Designing a minibinder against ribosomal RNA small subunit methyltransferase G

How does a small helical protein grip a surface crowded with lysines and arginines? Their charged tips are comfortable in water, while their long stems and the few nonpolar side chains nearby are not, and a binder has to deal with both. That is the problem at this site on ribosomal RNA small subunit methyltransferase G from Bacteroidota.

The target sequence: MVNNPIEKYFNSYSRSVKDKLYRLEAFYSDWNTKINLVSRKDMDRFLLHHVTHSLSIGRIIEFRQGTRILDAGTGGGLPGIPLAIAFPEVSFTLVDSVRKKINAVEDIRAGLNLHNVEVRWSRIEDIKENFDFVVSRAVAPFTDLLNWAGKLIRRQSFNSMPNGIVALKGGDLSGELRNYPDCRIYNICDFFDEEYFLEKKIVYMPV

The starting binder, 76 residues long: SLEEKFREMLEFMREFLENSTEEEREENWDSLDEQFDQLQREYVRENGPTPEAEKFLEVAEKEDISLNQEFLKLQQ

This is the structural model for those sequences.
């Protein structure tokens, strides 16, 4: 069994992209000596629990060049940083109000020379630009994310799926999504074999 | 006040490091540091990401960093 999920699931990525994905662990390990940027218990599984998990969004949407994405509540830069590495011709804006984490994410962006990433210490309600997609791994209720982000979605779509919101969620979503019949739910375990993903989901809402 | 909550949180985190076992620290430290992060979110929600908020948060963050480094030394 291959222990490297990047080679297992993303072998078609260019060498340049894979090299940057492999370099992430060192950046996060270094920052974890100063702040709790990602869970320290997850560091031995960093490529699987954070990088592969983030890249699952690319399994449901192939983003075209010129697409603009907001990572709302990016935290330690997830899912935004791995996605920006995988889609270098897509623009990403990463927003969080936790200053110490935003400082770390900017350091990672600069260290990897990610020209397609803008990092902002901001409240999401202060964002005024429009985006094709809003992505999030944050724990905020889906209704809150939709209320804030829905008005940021560009009207005209040009990707294979309508513009909208994509959230990484887990567990039983029936209560939380009861009032959103247009949501589509993708089981991440349909893409990746590891037990970690058994209850992990992608929630997509066209806006 | 939110500033008072920050001081109380940092004091609690310091006392926790002084009085806990290796196992208690391994089980609980990430949760405590996440509570510190939630105070940052509340602070920015109430005050905005202004130069004044940045000055306050810089001071609190330096203490949080120091406590994280102490945690790591204790777990060696």

The binder meets the target through helices 2 and 3 and the loop between them. Each design makes replacements in the parent, the best binder so far, and takes its place only by outdoing it. All structures and outcomes here are computed, not measured.

Q: Binder Asp33, in helix 2, rests against target Asn36 and forms a salt bridge with target Lys100. What's the verdict on Asp33Arg?

A: Unfavourable, with far weaker predicted binding. No reliable bound arrangement emerges, so there are no contacts to read. A long, positive side chain probably crowds this spot and repels the lysine.

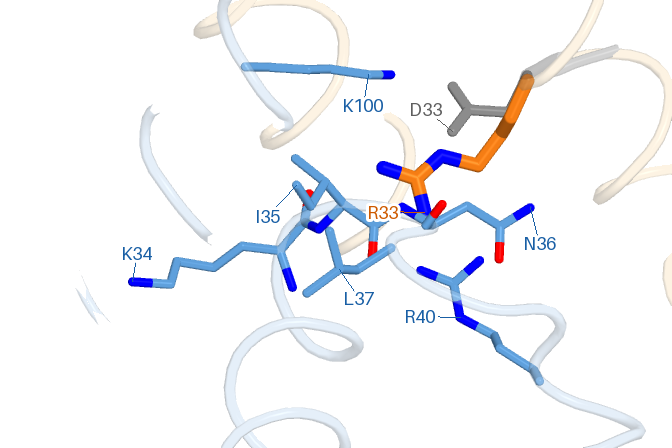
Asp33Arg overlaid on the parent's pose, with the old side chain gray, the new one orange and target residues, including Asn36 and Lys100, blue. These views use one predicted model apiece and draw its polar contacts as dashes; some don't hold up in repeat predictions, and the text doesn't count them.

Q: Binder Arg41, in helix 2, touches target Val98 near the like charge of Lys101. Binder Asn68, in helix 3, lies against target Lys34 and Ile35. Is binding worse or better with Arg41Gly/Asn68Trp?

A: Neither; it is predicted to be about the same. The glycine only grazes target Ser97, while the tryptophan adds packing with target Asn36 and Arg40 and hydrogen bonds to the backbone of Asn32 and Ile35. Some packing elsewhere disappears, so gains and losses may cancel.

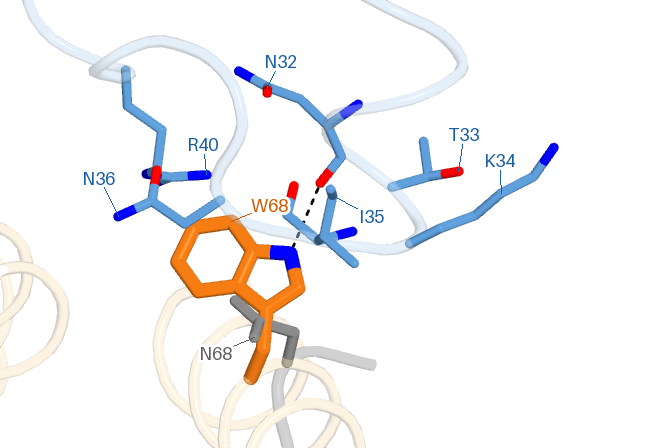
Asn68Trp beside target Asn32, Lys34, Ile35, Asn36 and Arg40.

Q: Binder Gln69, in helix 3, just brushes target Thr33 and Lys34. Does Gln69Ser render the binder less effective?

A: No; about equally effective in the model. Serine makes no lasting contact, but there seems little to lose here.

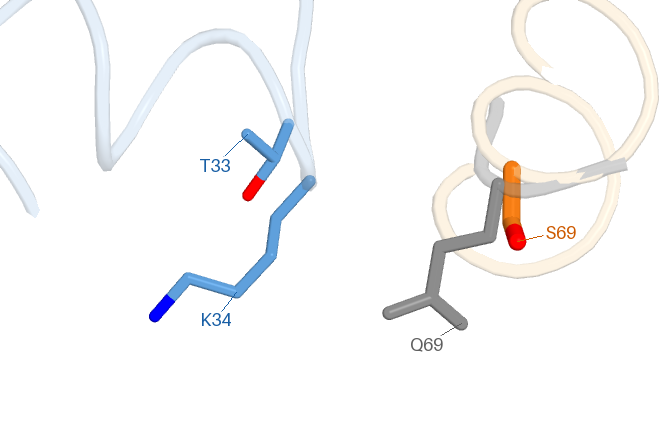
Gln69Ser with target Thr33 and Lys34.

Q: Binder Asp37, in helix 2, touches target Val98 and pairs with Lys100 and Lys101. Binder Glu61, in helix 3, lies along target Arg99 and Lys100, forming a salt bridge with the first and a hydrogen bond to the backbone of the second. What's the verdict on Asp37Trp/Glu61Trp?

A: Unfavourable: predicted binding is far weaker, and the binder cannot be placed with confidence. Two bulky rings probably cost both charge pairing and fit, though neither can be blamed alone.

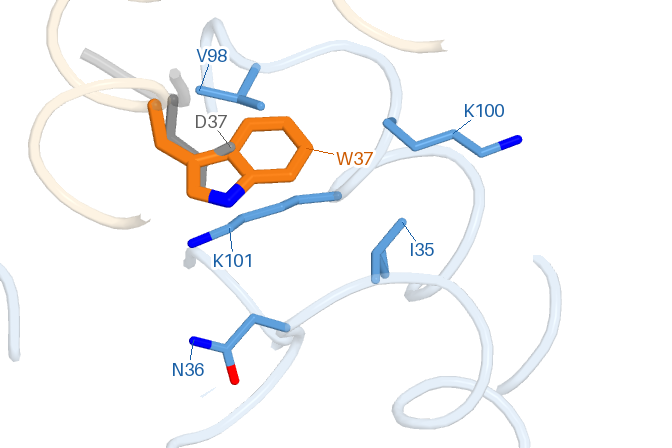
Asp37Trp near target Val98, Lys100 and Lys101.

Q: Binder Asp30, in helix 2, hydrogen bonds to target Asn36 and Ser39 and pairs with Arg40. Binder Asp64, in helix 3, pairs with target Lys100. Is binding worse or better with Asp30Ile/Asp64Leu?

A: Neither; the prediction hardly moves. Isoleucine leans on target Asn36 and leucine on target Lys100, while binder Gln40 and Asn68 gain hydrogen bonds to the target's backbone. These contacts may make up for the lost polar ones.

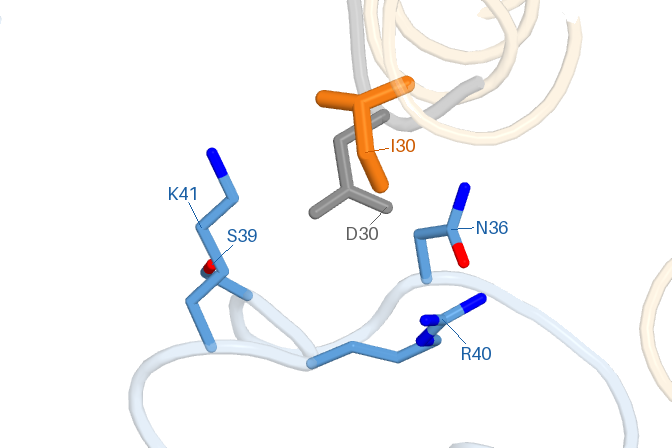
Asp30Ile with target Asn36, Ser39, Arg40 and Lys41.

Q: Binder Glu27, in helix 2, scarcely reaches target Lys41. Does Glu27Arg make the binder less effective?

A: No; it is expected to bind about as well. Arginine is just as marginal a contact, and binder Leu72 picks up packing with target Arg40. Charge probably matters little at this fringe.

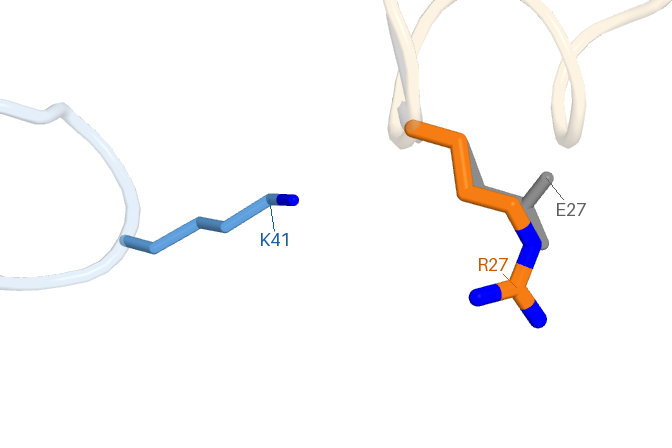
Glu27Arg and target Lys41.

Q: Binder Asn47, at the end of helix 2, has no lasting contact with the target. What's the verdict on Asn47Gln?

A: Neutral. Predicted binding is essentially unchanged, although binder Phe36 slips off target Lys100. The longer amide still finds no partner, which likely explains the indifference.

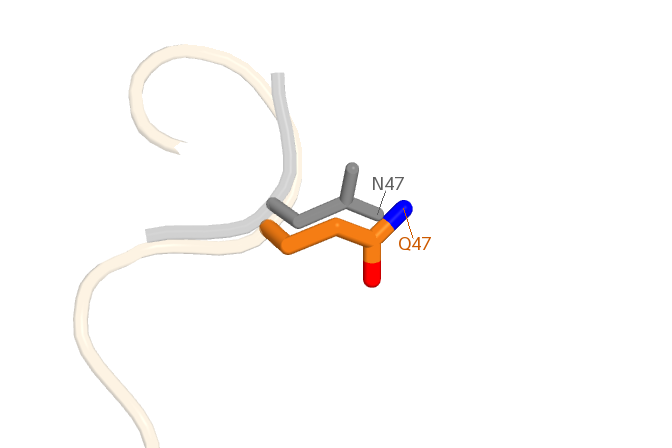
Asn47Gln, with no target residue near enough to draw.

Q: Binder Gln40, in helix 2, hydrogen bonds to the backbone of target Arg99. Is binding worse or better with Gln40His?

A: Neither, as computed. Histidine keeps that bond, adds one to the backbone of target Ser97 and rests against Val98 and Arg99. Binder Phe36 loses touch with target Lys100, perhaps offsetting the gain.

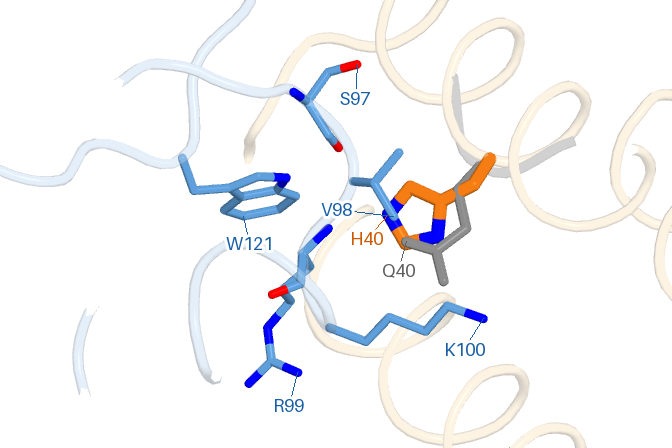
Gln40His beside target Ser97, Val98, Arg99 and Lys100.

Q: Binder Gly48, in the loop between helices 2 and 3, grazes target Arg123. Does Gly48Trp render the binder less effective?

A: Yes, far less effective in the prediction, which yields no dependable complex. Glycine allows backbone angles that other residues resist, so tryptophan may distort the turn, or may simply lack room.

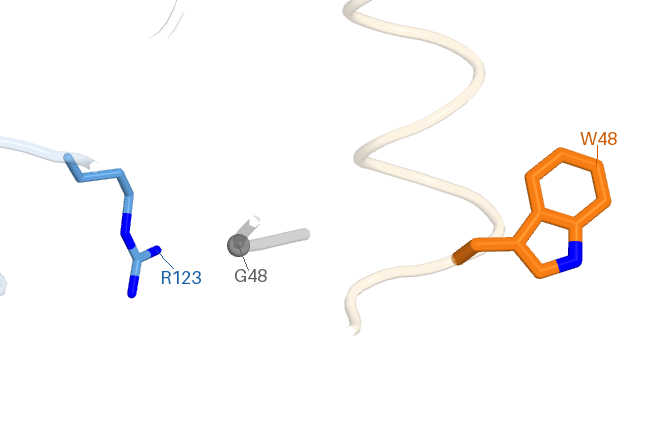
Gly48Trp overlaid on the parent's pose, with target Arg123.

Q: Binder Glu54, in helix 3, lies against target Arg99 and Trp121 and forms a salt bridge with that arginine. What's the verdict on Glu54Phe?

A: Unfavourable, with a large drop in predicted binding. Phenylalanine touches the same two residues but cannot pair with the charge, and several distant contacts shift. The salt bridge appears to supply something that packing cannot.

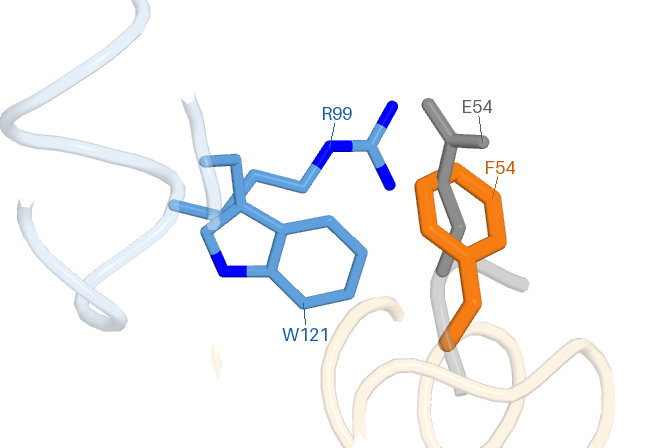
Glu54Phe with target Arg99 and Trp121.

Q: Binder Glu34, in helix 2, makes only glancing contact with target Lys101. Is binding worse or better with Glu34Asp?

A: Neither; modelled binding stays about level. The shorter acid brushes target Asn36 instead, presumably trading one minor contact for another.

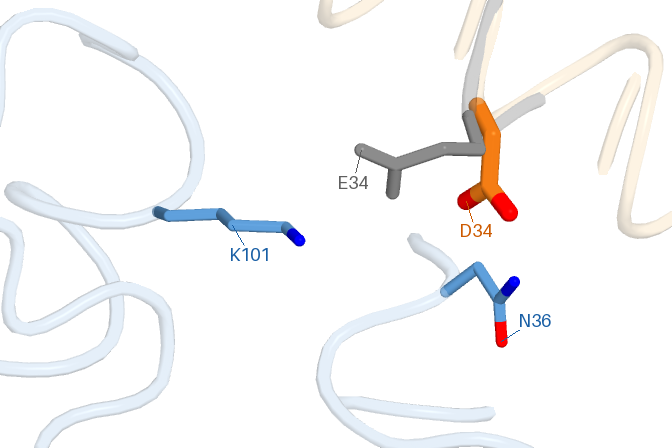
Glu34Asp with target Asn36 and Lys101.

Q: Binder Leu72, near the end of helix 3, sits against target Thr33. Does Leu72Val make the binder less effective?

A: No, more effective by prediction, and this design becomes the parent. Valine sits against the same threonine, so the contacts do not explain the gain. A shorter branched side chain may just fit more easily.

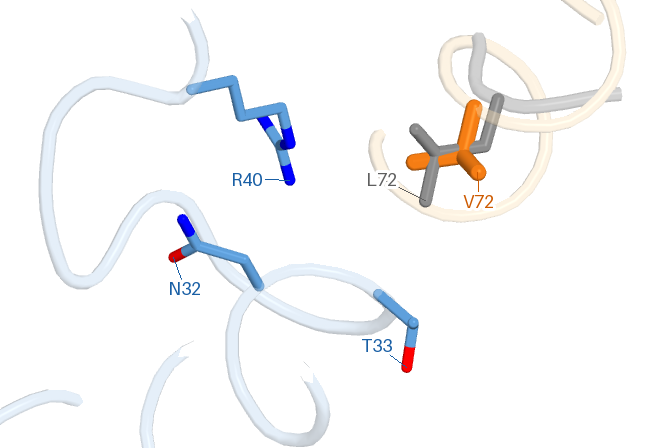
Leu72Val near target Asn32, Thr33 and Arg40.

Q: In the parent carrying Val72, binder Asp33 still touches target Asn36 and pairs with Lys100. What's the verdict on Asp33Lys?

A: Unfavourable, with far weaker computed binding and no trustworthy placement on the target. Lysine echoes arginine here, strengthening the inference that a long, positive side chain is unwelcome beside target Lys100.

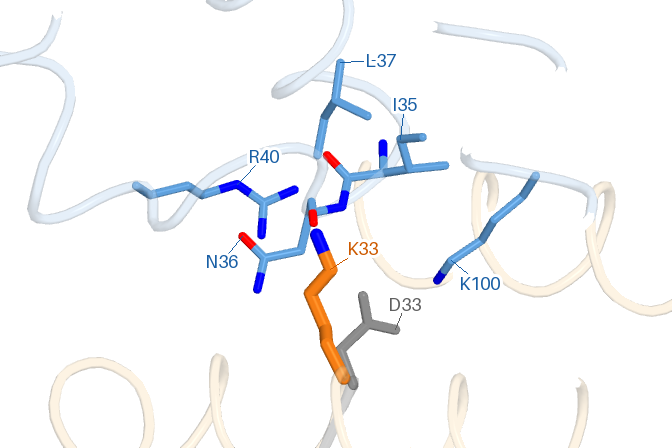
Asp33Lys overlaid on the parent's pose, near target Asn36, Arg40 and Lys100.

Q: Binder Asp64 reaches from helix 3 to form its salt bridge with target Lys100. Is binding worse or better with Asp64Pro?

A: Worse, the model predicts. Proline hardly reaches the lysine, and among other shifts binder Gln40 loses its bond to the backbone of target Arg99. Since leucine is tolerated here in a paired replacement, proline's disturbance of the helix is a likelier cause than the missing charge.

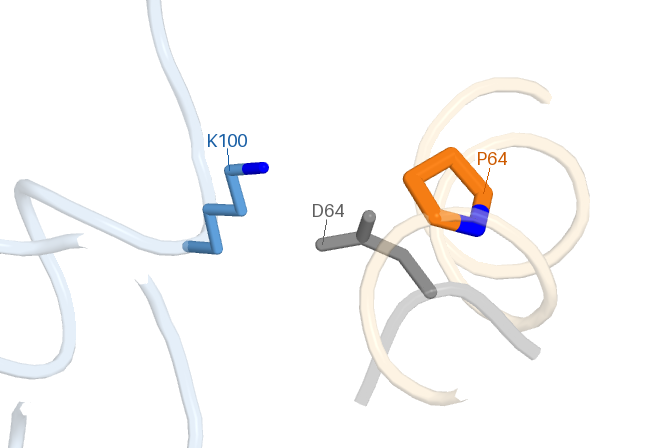
Asp64Pro and target Lys100.

Q: In this parent, binder Asp30 hydrogen bonds to target Asn36 and Ser39, and binder Asp33, a turn along, meets target Asn36 and Lys100. Does Asp30Asn/Asp33Thr render the binder less effective?

A: Yes, it is predicted to be less effective. Asparagine keeps the hydrogen bonds, and threonine touches and bonds to target Asn36, but the salt bridge to Lys100 goes. Losing two negative charges may hurt, as may threonine's poor suitability for a helix; this pair cannot separate the causes.

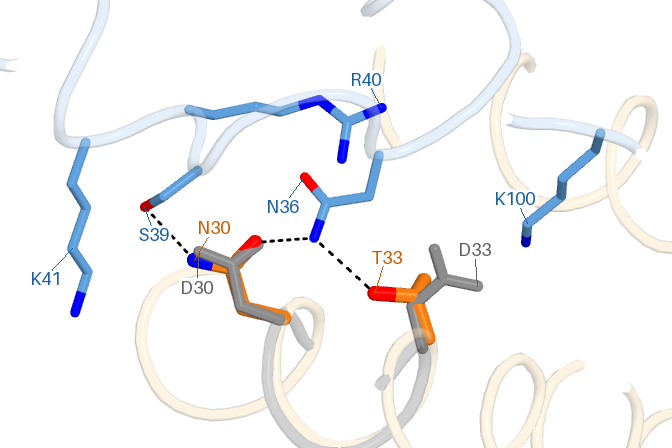
Asp30Asn/Asp33Thr with target Asn36, Ser39, Arg40 and Lys100.

Q: Binder Val44, in helix 2, nestles among target Ser97, Trp121 and Arg123. What's the verdict on Val44Phe?

A: Unfavourable, with weaker modelled binding. The ring keeps those neighbours and adds target Ser122, and new salt bridges form elsewhere. Yet binder Pro49 leaves target Trp121, and binder Gln40 and Glu54 each lose a contact with target Arg99. The extra bulk probably pushes its neighbours out of place.

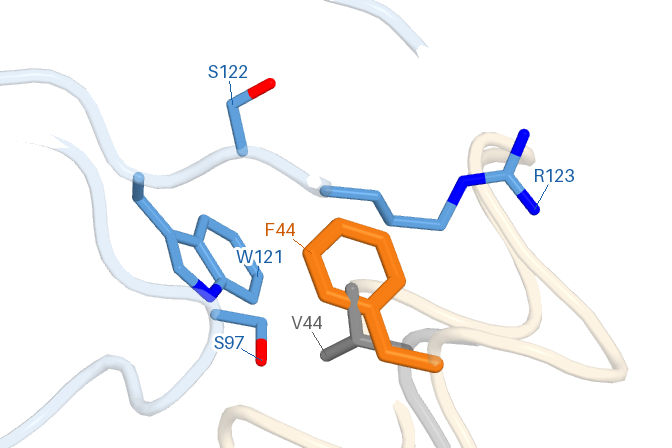
Val44Phe among target Ser97, Trp121, Ser122 and Arg123.

Q: Binder Asp33 and Asp64 both pair with target Lys100, from different helices, and the former also touches target Asn36. Is binding worse or better with Asp33Asn/Asp64Tyr?

A: Better, by prediction, and both replacements join Val72 in the parent. The two salt bridges vanish, but asparagine stays against target Asn36, while tyrosine lies on target Ile35 and Lys100 and hydrogen bonds to the backbone of Asn36. Binder Glu26 also gains a salt bridge with target Arg40. The ring plausibly shelters nonpolar surface while binder Asp37 still answers the lysine's charge, though neither replacement can be credited alone.

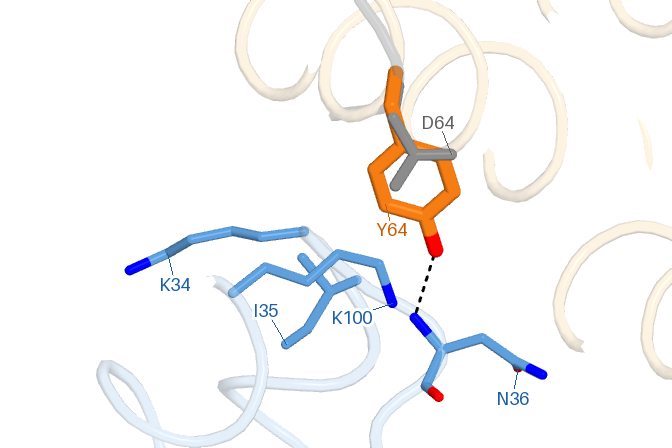
Asp64Tyr beside target Lys34, Ile35, Asn36 and Lys100.

Q: Binder Asp37, midway along helix 2, still touches target Val98 and bridges Lys100 and Lys101. Does Asp37Pro make the binder less effective?

A: Yes, far less effective as computed, with no reliable complex to inspect. Proline removes the charge and lacks the backbone hydrogen that a helix uses for bonding, and either could be responsible.

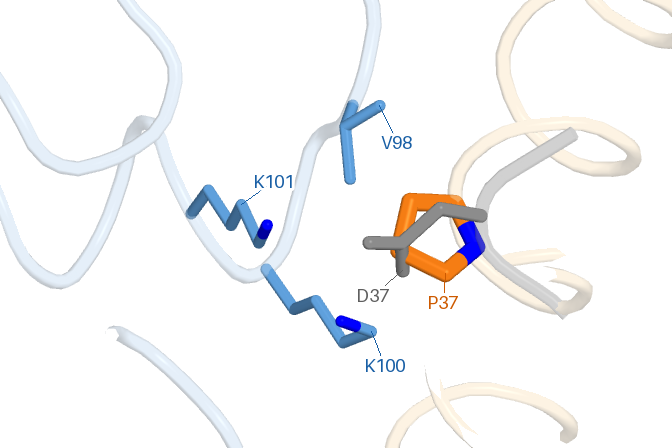
Asp37Pro overlaid on the parent's pose, with target Val98, Lys100 and Lys101.

The best design overall carries Asp33Asn/Asp64Tyr/Leu72Val. It is predicted to bind better than the start, and its interface is modelled with confidence.

Its sequence: SLEEKFREMLEFMREFLENSTEEEREENWDSLNEQFDQLQREYVRENGPTPEAEKFLEVAEKEYISLNQEFVKLQQ

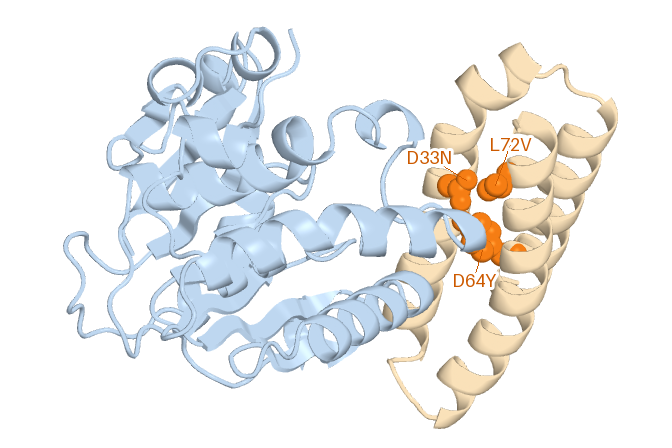
The whole final complex, with the target pale blue, the binder pale orange and binder Asn33, Tyr64 and Val72 as orange spheres.

So what does this target want? The predictions favour acids facing target Arg99, Lys100 and Lys101, supplied by binder Asp37, Glu54 and Glu61. The case is clearest for Glu54, since the replacements of Asp37 also bring bulk or a proline, and Glu61 is never changed alone. Around these acids, they favour compact valines at binder positions 44 and 72, against target Trp121 and Thr33 respectively, and glycine in the loop at binder position 48. They also favour a small amide at binder position 33 together with a tyrosine at 64 that both packs and hydrogen bonds.

Binder positions 27, 34, 47 and 69 lie at the margins and tolerate the replacements tried. The predictions disfavour a long positive side chain at binder position 33, large rings at 44, 48 or 54 or at 37 and 61 together, and proline within the helices at 37 or 64.